# Side-chain swaps in a minibinder against a Halanaerobiaceae peptidase A2 domain protein

The target is a peptidase A2 domain-containing protein from Halanaerobiaceae, possibly a single domain of it, and the binder is a 73-residue minibinder.

Target sequence: MTFKIQIKDNLPFVQMKVQYKDKEKMLKNVLVDTGSASSILKGELVREIGIKPEPEDILGSVRGVGGSEFVYIKRVDLLSIGDIIVDDFKIDVGEMDYGFDIDAIIGMDFLQKTGAIIDLHNCSISR

Starting design: RRVRLSRRERRALERAVREQRREAERRGRPVYLLVVDEEGDWFVVPIAADGSFDVDVPADGKWTFWVFIPVER

The two are predicted to dock like this:
Amino acid sequence: MTFKIQIKDNLPFVQMKVQYKDKEKMLKNVLVDTGSASSILKGELVREIGIKPEPEDILGSVRGVGGSEFVYIKRVDLLSIGDIIVDDFKIDVGEMDYGFDIDAIIGMDFLQKTGAIIDLHNCSISR
Amino acid sequence: RRVRLSRRERRALERAVREQRREAERRGRPVYLLVVDEEGDWFVVPIAADGSFDVDVPADGKWTFWVFIPVER
Repeated sequence: MTFKIQIKDNLPFVQMKVQYKDKEKMLKNVLVDTGSASSILKGELVREIGIKPEPEDILGSVRGVGGSEFVYIKRVDLLSIGDIIVDDFKIDVGEMDYGFDIDAIIGMDFLQKTGAIIDLHNCSISR
Repeated sequence: RRVRLSRRERRALERAVREQRREAERRGRPVYLLVVDEEGDWFVVPIAADGSFDVDVPADGKWTFWVFIPVER
């Protein structure tokens, strides 16, 4: 099954569901970014489903083109883009205050693990 | 929302941070202070080489903190 990619400012966006323990949230503005090694969730949004820093979490810094930011690493129960699903996934959580509307970035860790196929000509993603 | 600590509160936090830092110093530098409120909002404050730091804390509710050395991602 194929799912639509929305092009915003010439960048590819999808919607993604996150499940953590007994709660879930739909993230609407998720950037698909093959140039990112790892995936990251916007902490402000996922706080609603109980994702927050805890003493046992690993904290790190991520360097991007806009500078460095701190992240903590969480294991979420499920991520899905339509029927493209991964369970028990380690993901970074950060402030992601970049000055534009973004809820998460899905990088190579998700894309390689799921075997996602990105069709930029038809603006679709599938497995 | 954050507020300045009173002088007494600041000294107590500084003592607690020093105790945690002593345990963490085997792992290297730099050292940072993570502050988390009960709703899960969080922020990071650098700890200077002399152990000093400047922090305003969550105004209401409970908050916690711990010292960490970030892993490069």

All structures and effects on binding described here come from a computational model's assessment of the interface, and none has been measured.

The starting design lays three strands against the target. Binder Y32, W42, V44 and F68 gather around target F70, while binder L34 and F68 meet target L59. Binder V36, W42 and W66 rest on P53 in a target loop, and binder D41 forms a salt bridge with target R47. At the binder's tail, V71 and R73 make backbone hydrogen bonds to the target strand bearing L59 and S61, and R73 also pairs with target D92.

Each variant is made from, and compared with, the best design so far, called the template.

## Y32H

Replacing Y32 in the binder's first strand with histidine lowers predicted affinity. The tyrosine lies against target F70, and histidine offers a smaller, more polar ring. The variant cannot be placed on the target reliably, so there are no new contacts to interpret.

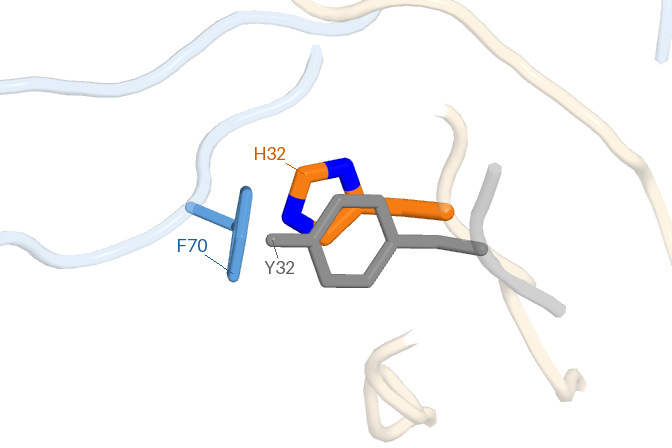
Y32H beside target F70, with the old side chain in gray, the new one in orange and the target in blue. Only one of the repeated predictions is pictured each time, with dashes for its possible hydrogen bonds; the text goes by what most predictions agree on, which may be fewer bonds.

## L34F

The swap L34F, also in the first strand, has a large positive predicted effect. Leucine reaches only target L59, whereas phenylalanine spans both L59 and P53. The broader ring probably fills the space between the target's strand and loop more completely.

Elsewhere, binder E38 and E39 gain hydrogen bonds involving the backbone, to target K52 and R47 respectively, and binder R73 trades packing against target G60 for D92. This variant becomes the template.

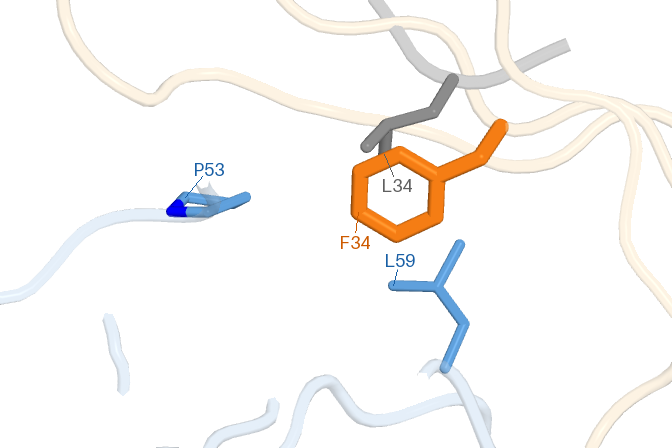
L34F with target P53 and L59.

## D41A

With alanine in place of D41 in the binder's second strand, predicted affinity is about the same. The salt bridge to target R47 gives way to a glancing contact. Binder E39 also loses its hydrogen bond to R47, and binder R73 its packing against target D92. The charge pair at position 41 seems to contribute little, as is common where water competes for both partners. The template keeps D41.

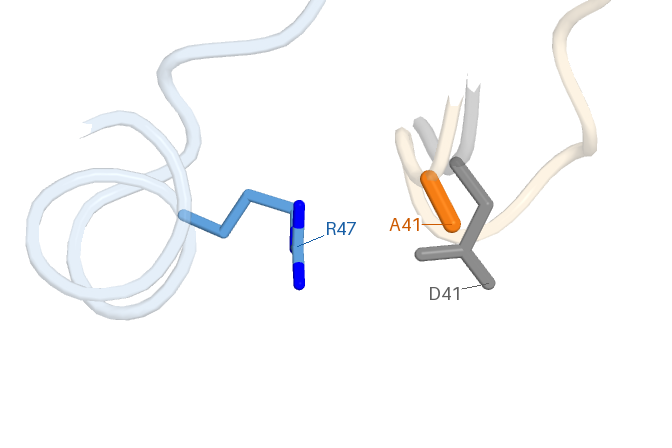
D41A with target R47.

## W66F

Changing W66 in the binder's third strand to phenylalanine is expected to reduce affinity sharply. In the template, tryptophan covers target P53, E54, P55 and L59, and the smaller ring retains only P55. The bond from binder E39 to target R47 and the packing of binder R73 on target D92 also disappear. Those two losses are tolerated in D41A, which points to the reduced coverage at position 66 as the cause.

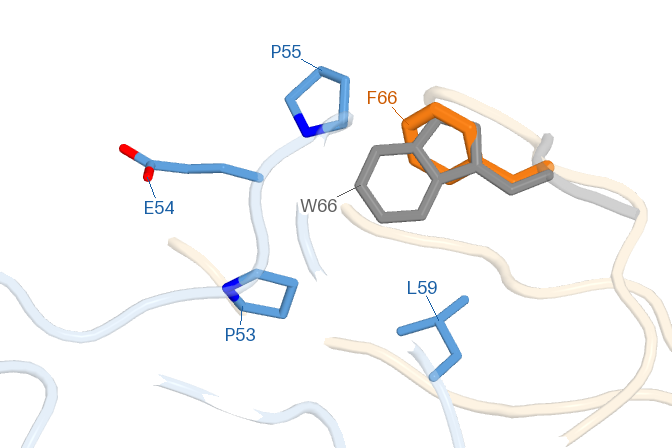
W66F with target P53, E54, P55 and L59.

## E39D

Shortening the binder loop residue E39 to aspartate is neutral by the score. Glutamate has a backbone hydrogen bond with target R47, while aspartate only brushes R47 and K52. That bond appears dispensable, and the template is unchanged.

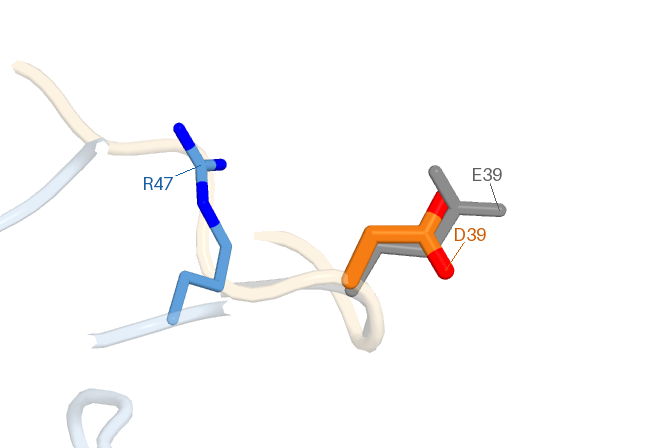
E39D with target R47.

## F34M

Methionine in place of binder F34 gives much lower predicted affinity. It holds on to target P53 but no longer reaches L59. Binder P70 picks up a contact with L59, but binder F68 parts from target F70, and the E39 hydrogen bond and R73 packing lost in D41A are lost here too. A flexible chain seems a poor substitute for a flat ring that bridges two target residues and may also support its neighbours.

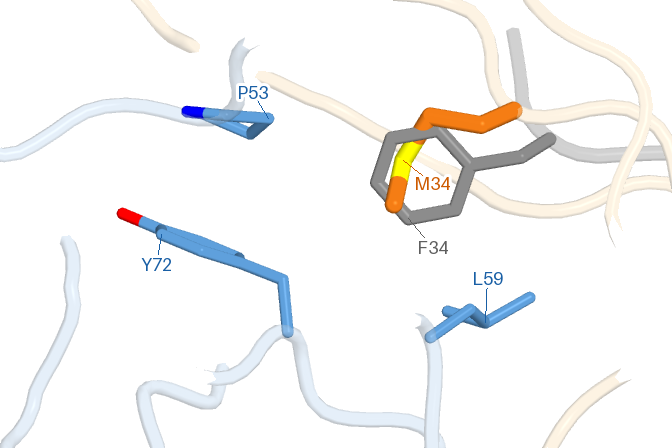
F34M with target P53, L59 and Y72.

## F68L

The swap F68L, in the binder's third strand, is expected to hurt considerably. Phenylalanine touches both target L59 and F70, and leucine keeps only L59. New contacts appear, from binder F34, P70 and R73 to target Y72, L59 and G60 respectively, but they do not compensate. The likely loss is the meeting of aromatic rings with F70 in the middle of the interface.

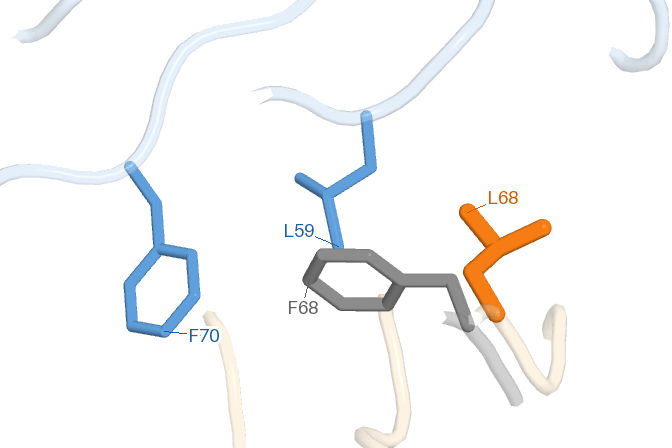
F68L with target L59 and F70.

## F34V

A variant with valine in place of binder F34 is far inferior by the score. Its position on the target is too uncertain for contacts to be read. Valine is short and branches close to the backbone, so it plausibly cannot span target P53 and L59 as the ring does.

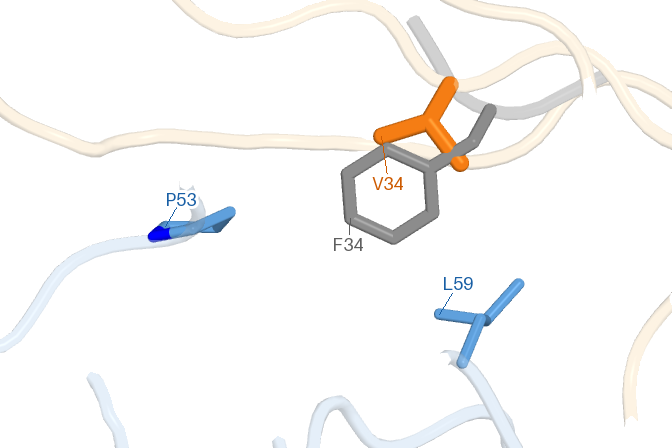
F34V with target P53 and L59.

## D41E

Lengthening binder D41 to glutamate leaves predicted affinity essentially unchanged. Although the charge is preserved, the salt bridge with target R47 fades to a marginal contact, and binder E39 loses its hydrogen bond to the same arginine. Together with D41A, this suggests that the interface does not depend on that salt bridge. D41 stays.

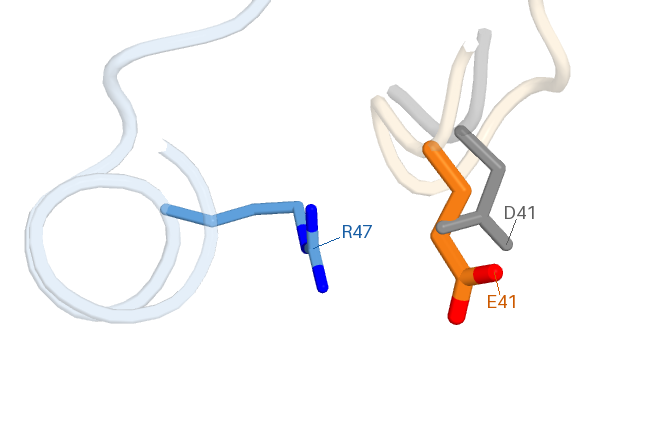
D41E with target R47.

## E39Y

Tyrosine in place of binder E39 is expected neither to help nor to hurt. The backbone hydrogen bond with target R47 goes, and the new residue merely grazes R47 and K52. An aromatic ring apparently finds little to settle against beside these charged residues, and the swap is not carried forward.

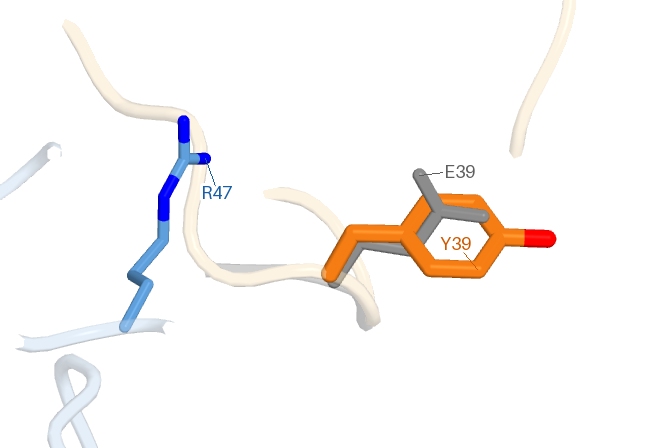
E39Y with target R47.

## Y32H on the L34F template

When Y32H is made with F34 present, the predicted effect is again negative. This time the contacts can be read: histidine lies against target F70 just as tyrosine does, while binder R73 loses its packing on target D92. The contacts alone explain little, but tyrosine's larger, less polar ring may be the better partner for F70.

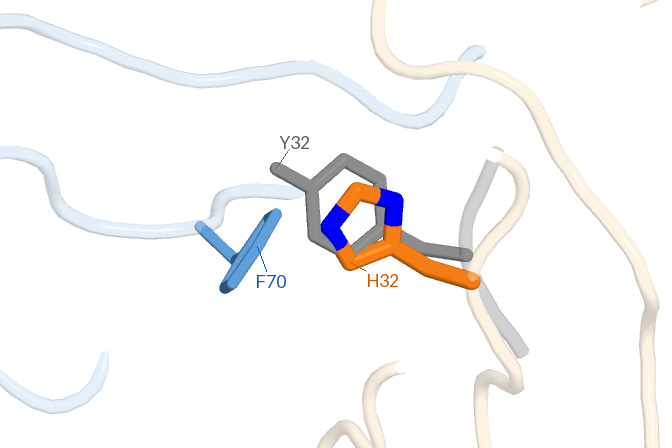
Y32H with target F70.

## W66R

Exchanging binder W66 for arginine is expected to enhance affinity. Arginine gives up the tryptophan's packing on target P53, E54 and P55, keeps the contact with L59, and forms hydrogen bonds to the backbone of target P55 and D57.

Loops often leave carbonyl oxygens available to a donor such as the guanidinium group. This one is also acidic, with E54, E56 and D57, so a positive charge probably suits it. The template now carries L34F and W66R.

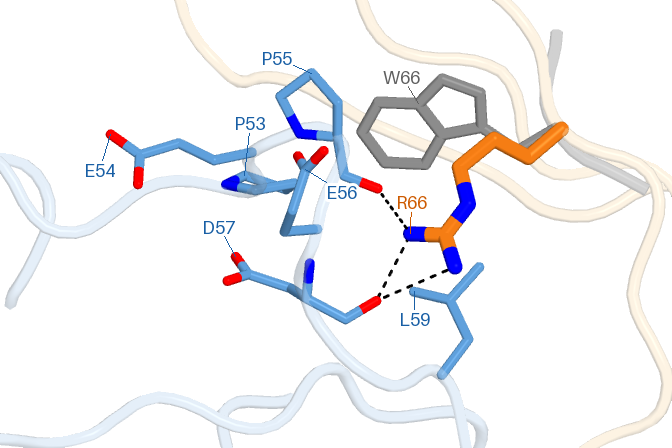
W66R with target P53, E54, P55, E56, D57 and L59.

## L13I

The swap L13I, in the binder's first helix, gives higher predicted affinity. Neither leucine nor isoleucine makes a lasting contact with the target, so the interface does not explain the gain. An effect on the binder's own packing is possible but unproven. I13 joins F34 and R66 in the template.

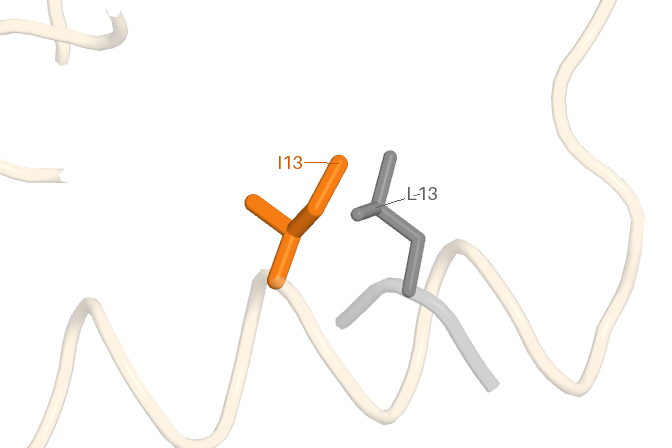
L13I, with no target residue near enough to be drawn.

## V71Y

Tyrosine in place of V71 in the binder's tail has a strongly negative predicted effect. Both residues lie against target I58 and make backbone hydrogen bonds with L59 and S61. The only contact lost is the packing of binder R73 on target S61. A bulky, rigid ring may disturb the seating of the tail, though so small a change in contacts hardly accounts for the size of the drop.

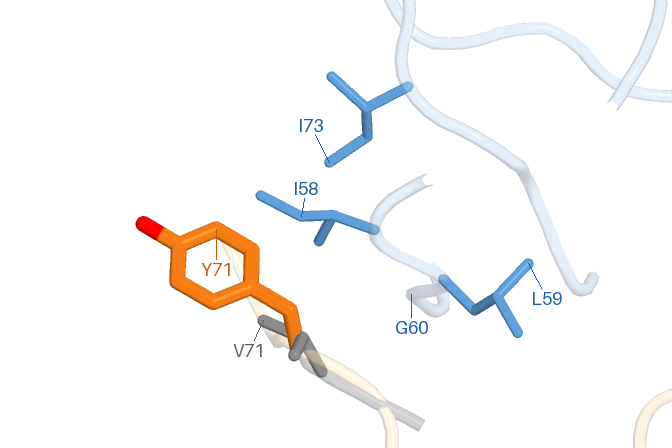
V71Y with target I58, L59, G60 and I73.

## F68W

Enlarging binder F68 to tryptophan makes predicted affinity much lower. The indole retains target L59 and F70 and adds G60, but binder V71 loses its contact with target I58. The extra bulk may crowd the target strand and shift the binder's tail. Since leucine also fares badly, this site appears closely matched to the size and shape of phenylalanine.

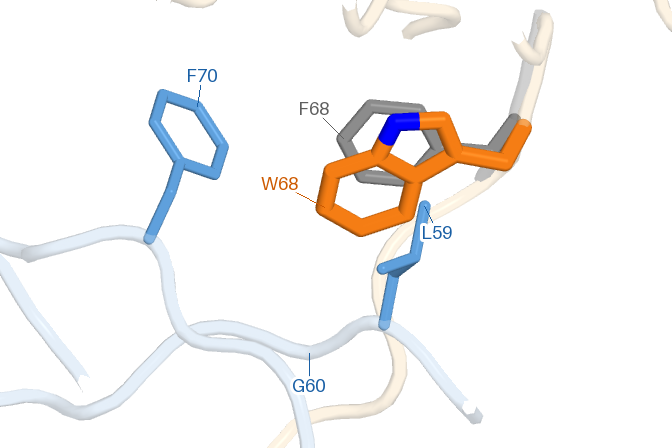
F68W with target L59, G60 and F70.

## R66I

Replacing binder R66 with isoleucine is expected to reduce affinity greatly. Isoleucine still touches target L59, but its side chain cannot form the hydrogen bonds to P55 and D57. Position 66 seems to need a substantial hold on the target loop. Arginine supplies one through hydrogen bonds and tryptophan through broad packing, whereas phenylalanine and isoleucine supply neither.

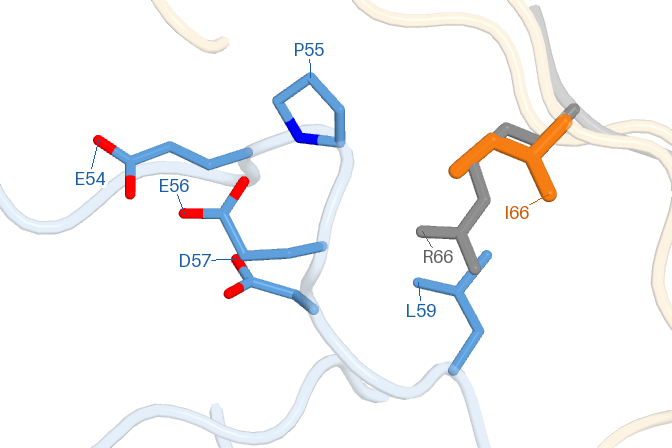
R66I with target E54, P55, E56, D57 and L59.

## E39D on the template with I13, F34 and R66

In this setting, E39D is inferior by the score. Here binder E39 only skims target R47 and K52, and it is the aspartate that makes a backbone hydrogen bond with R47. Binder F34, V36 and T64 gain contact with target P55, while binder F34, W42 and V71 lose target P53, G94 and I58 respectively.

The pattern suggests that the binder shifts on the target, at a cost the new bond does not repay. The same swap is neutral on the earlier template, so its effect appears to depend on the rest of the design.

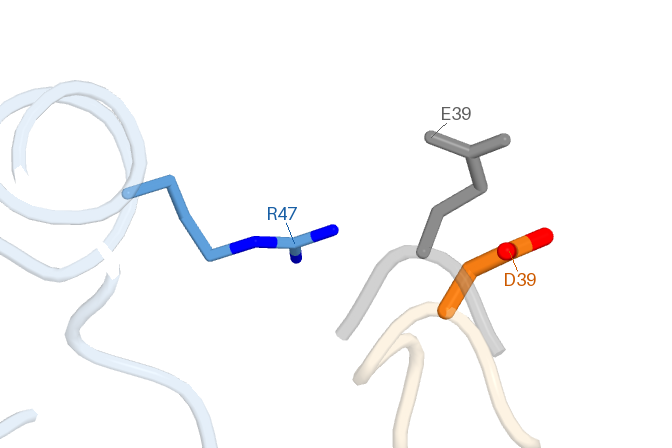
E39D with target R47.

## V71M

Methionine in place of binder V71 produces no appreciable change in predicted affinity. It preserves the contact with target I58 and the backbone hydrogen bonds with L59 and S61. A flexible chain can perhaps adapt where tyrosine's ring cannot. The template keeps valine.

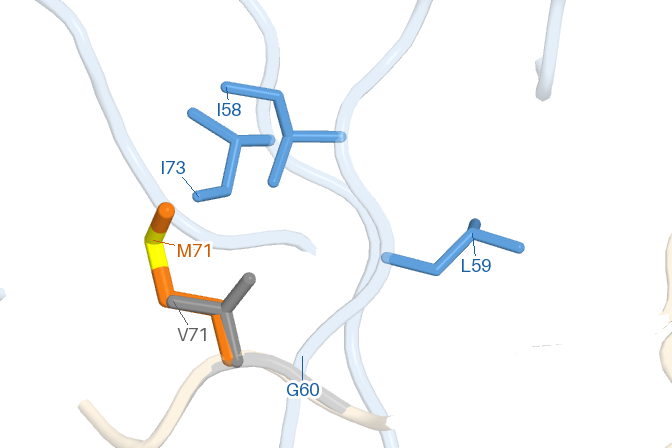
V71M with target I58, L59, G60 and I73.

## The final design

The best design carries L13I, L34F and W66R. Its predicted affinity is far higher than that of the starting design, and its interface is modelled with confidence.

Final sequence: RRVRLSRRERRAIERAVREQRREAERRGRPVYLFVVDEEGDWFVVPIAADGSFDVDVPADGKWTFRVFIPVER

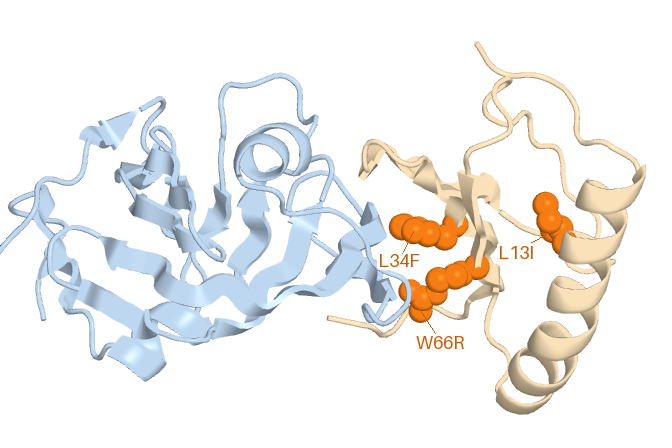
The final complex, with the target in pale blue, the binder in pale orange and the side chains changed by L13I, L34F and W66R as orange spheres.

## What this target wants from a binder

The predictions favor well-fitted aromatic rings over the hydrophobic surface formed by target P53, L59 and F70. Phenylalanine is preferred at binder position 34, where it bridges P53 and L59, and at 68, where it bridges L59 and F70. Tyrosine is preferred to histidine at 32. Binder V36, W42, V44 and P70 complete the packing, although none of them is varied here.

Beside the target's acidic loop, the predictions favor arginine at binder position 66, donating hydrogen bonds to the backbone of P55 and D57, with tryptophan the next best of those tried. The binder's tail pairs with the target strand through its backbone and accepts valine or methionine at 71, while the untested R73 adds a salt bridge to target D92. Away from the interface, isoleucine is favored at binder position 13 for reasons the contacts do not reveal.

The choices to avoid, by these predictions, are leucine, methionine or valine at 34, leucine or tryptophan at 68, phenylalanine or isoleucine at 66, and tyrosine at 71. The swaps tried at binder positions 39 and 41, near target R47, bring no predicted gain, and aspartate at 39 is expected to hurt in the final design.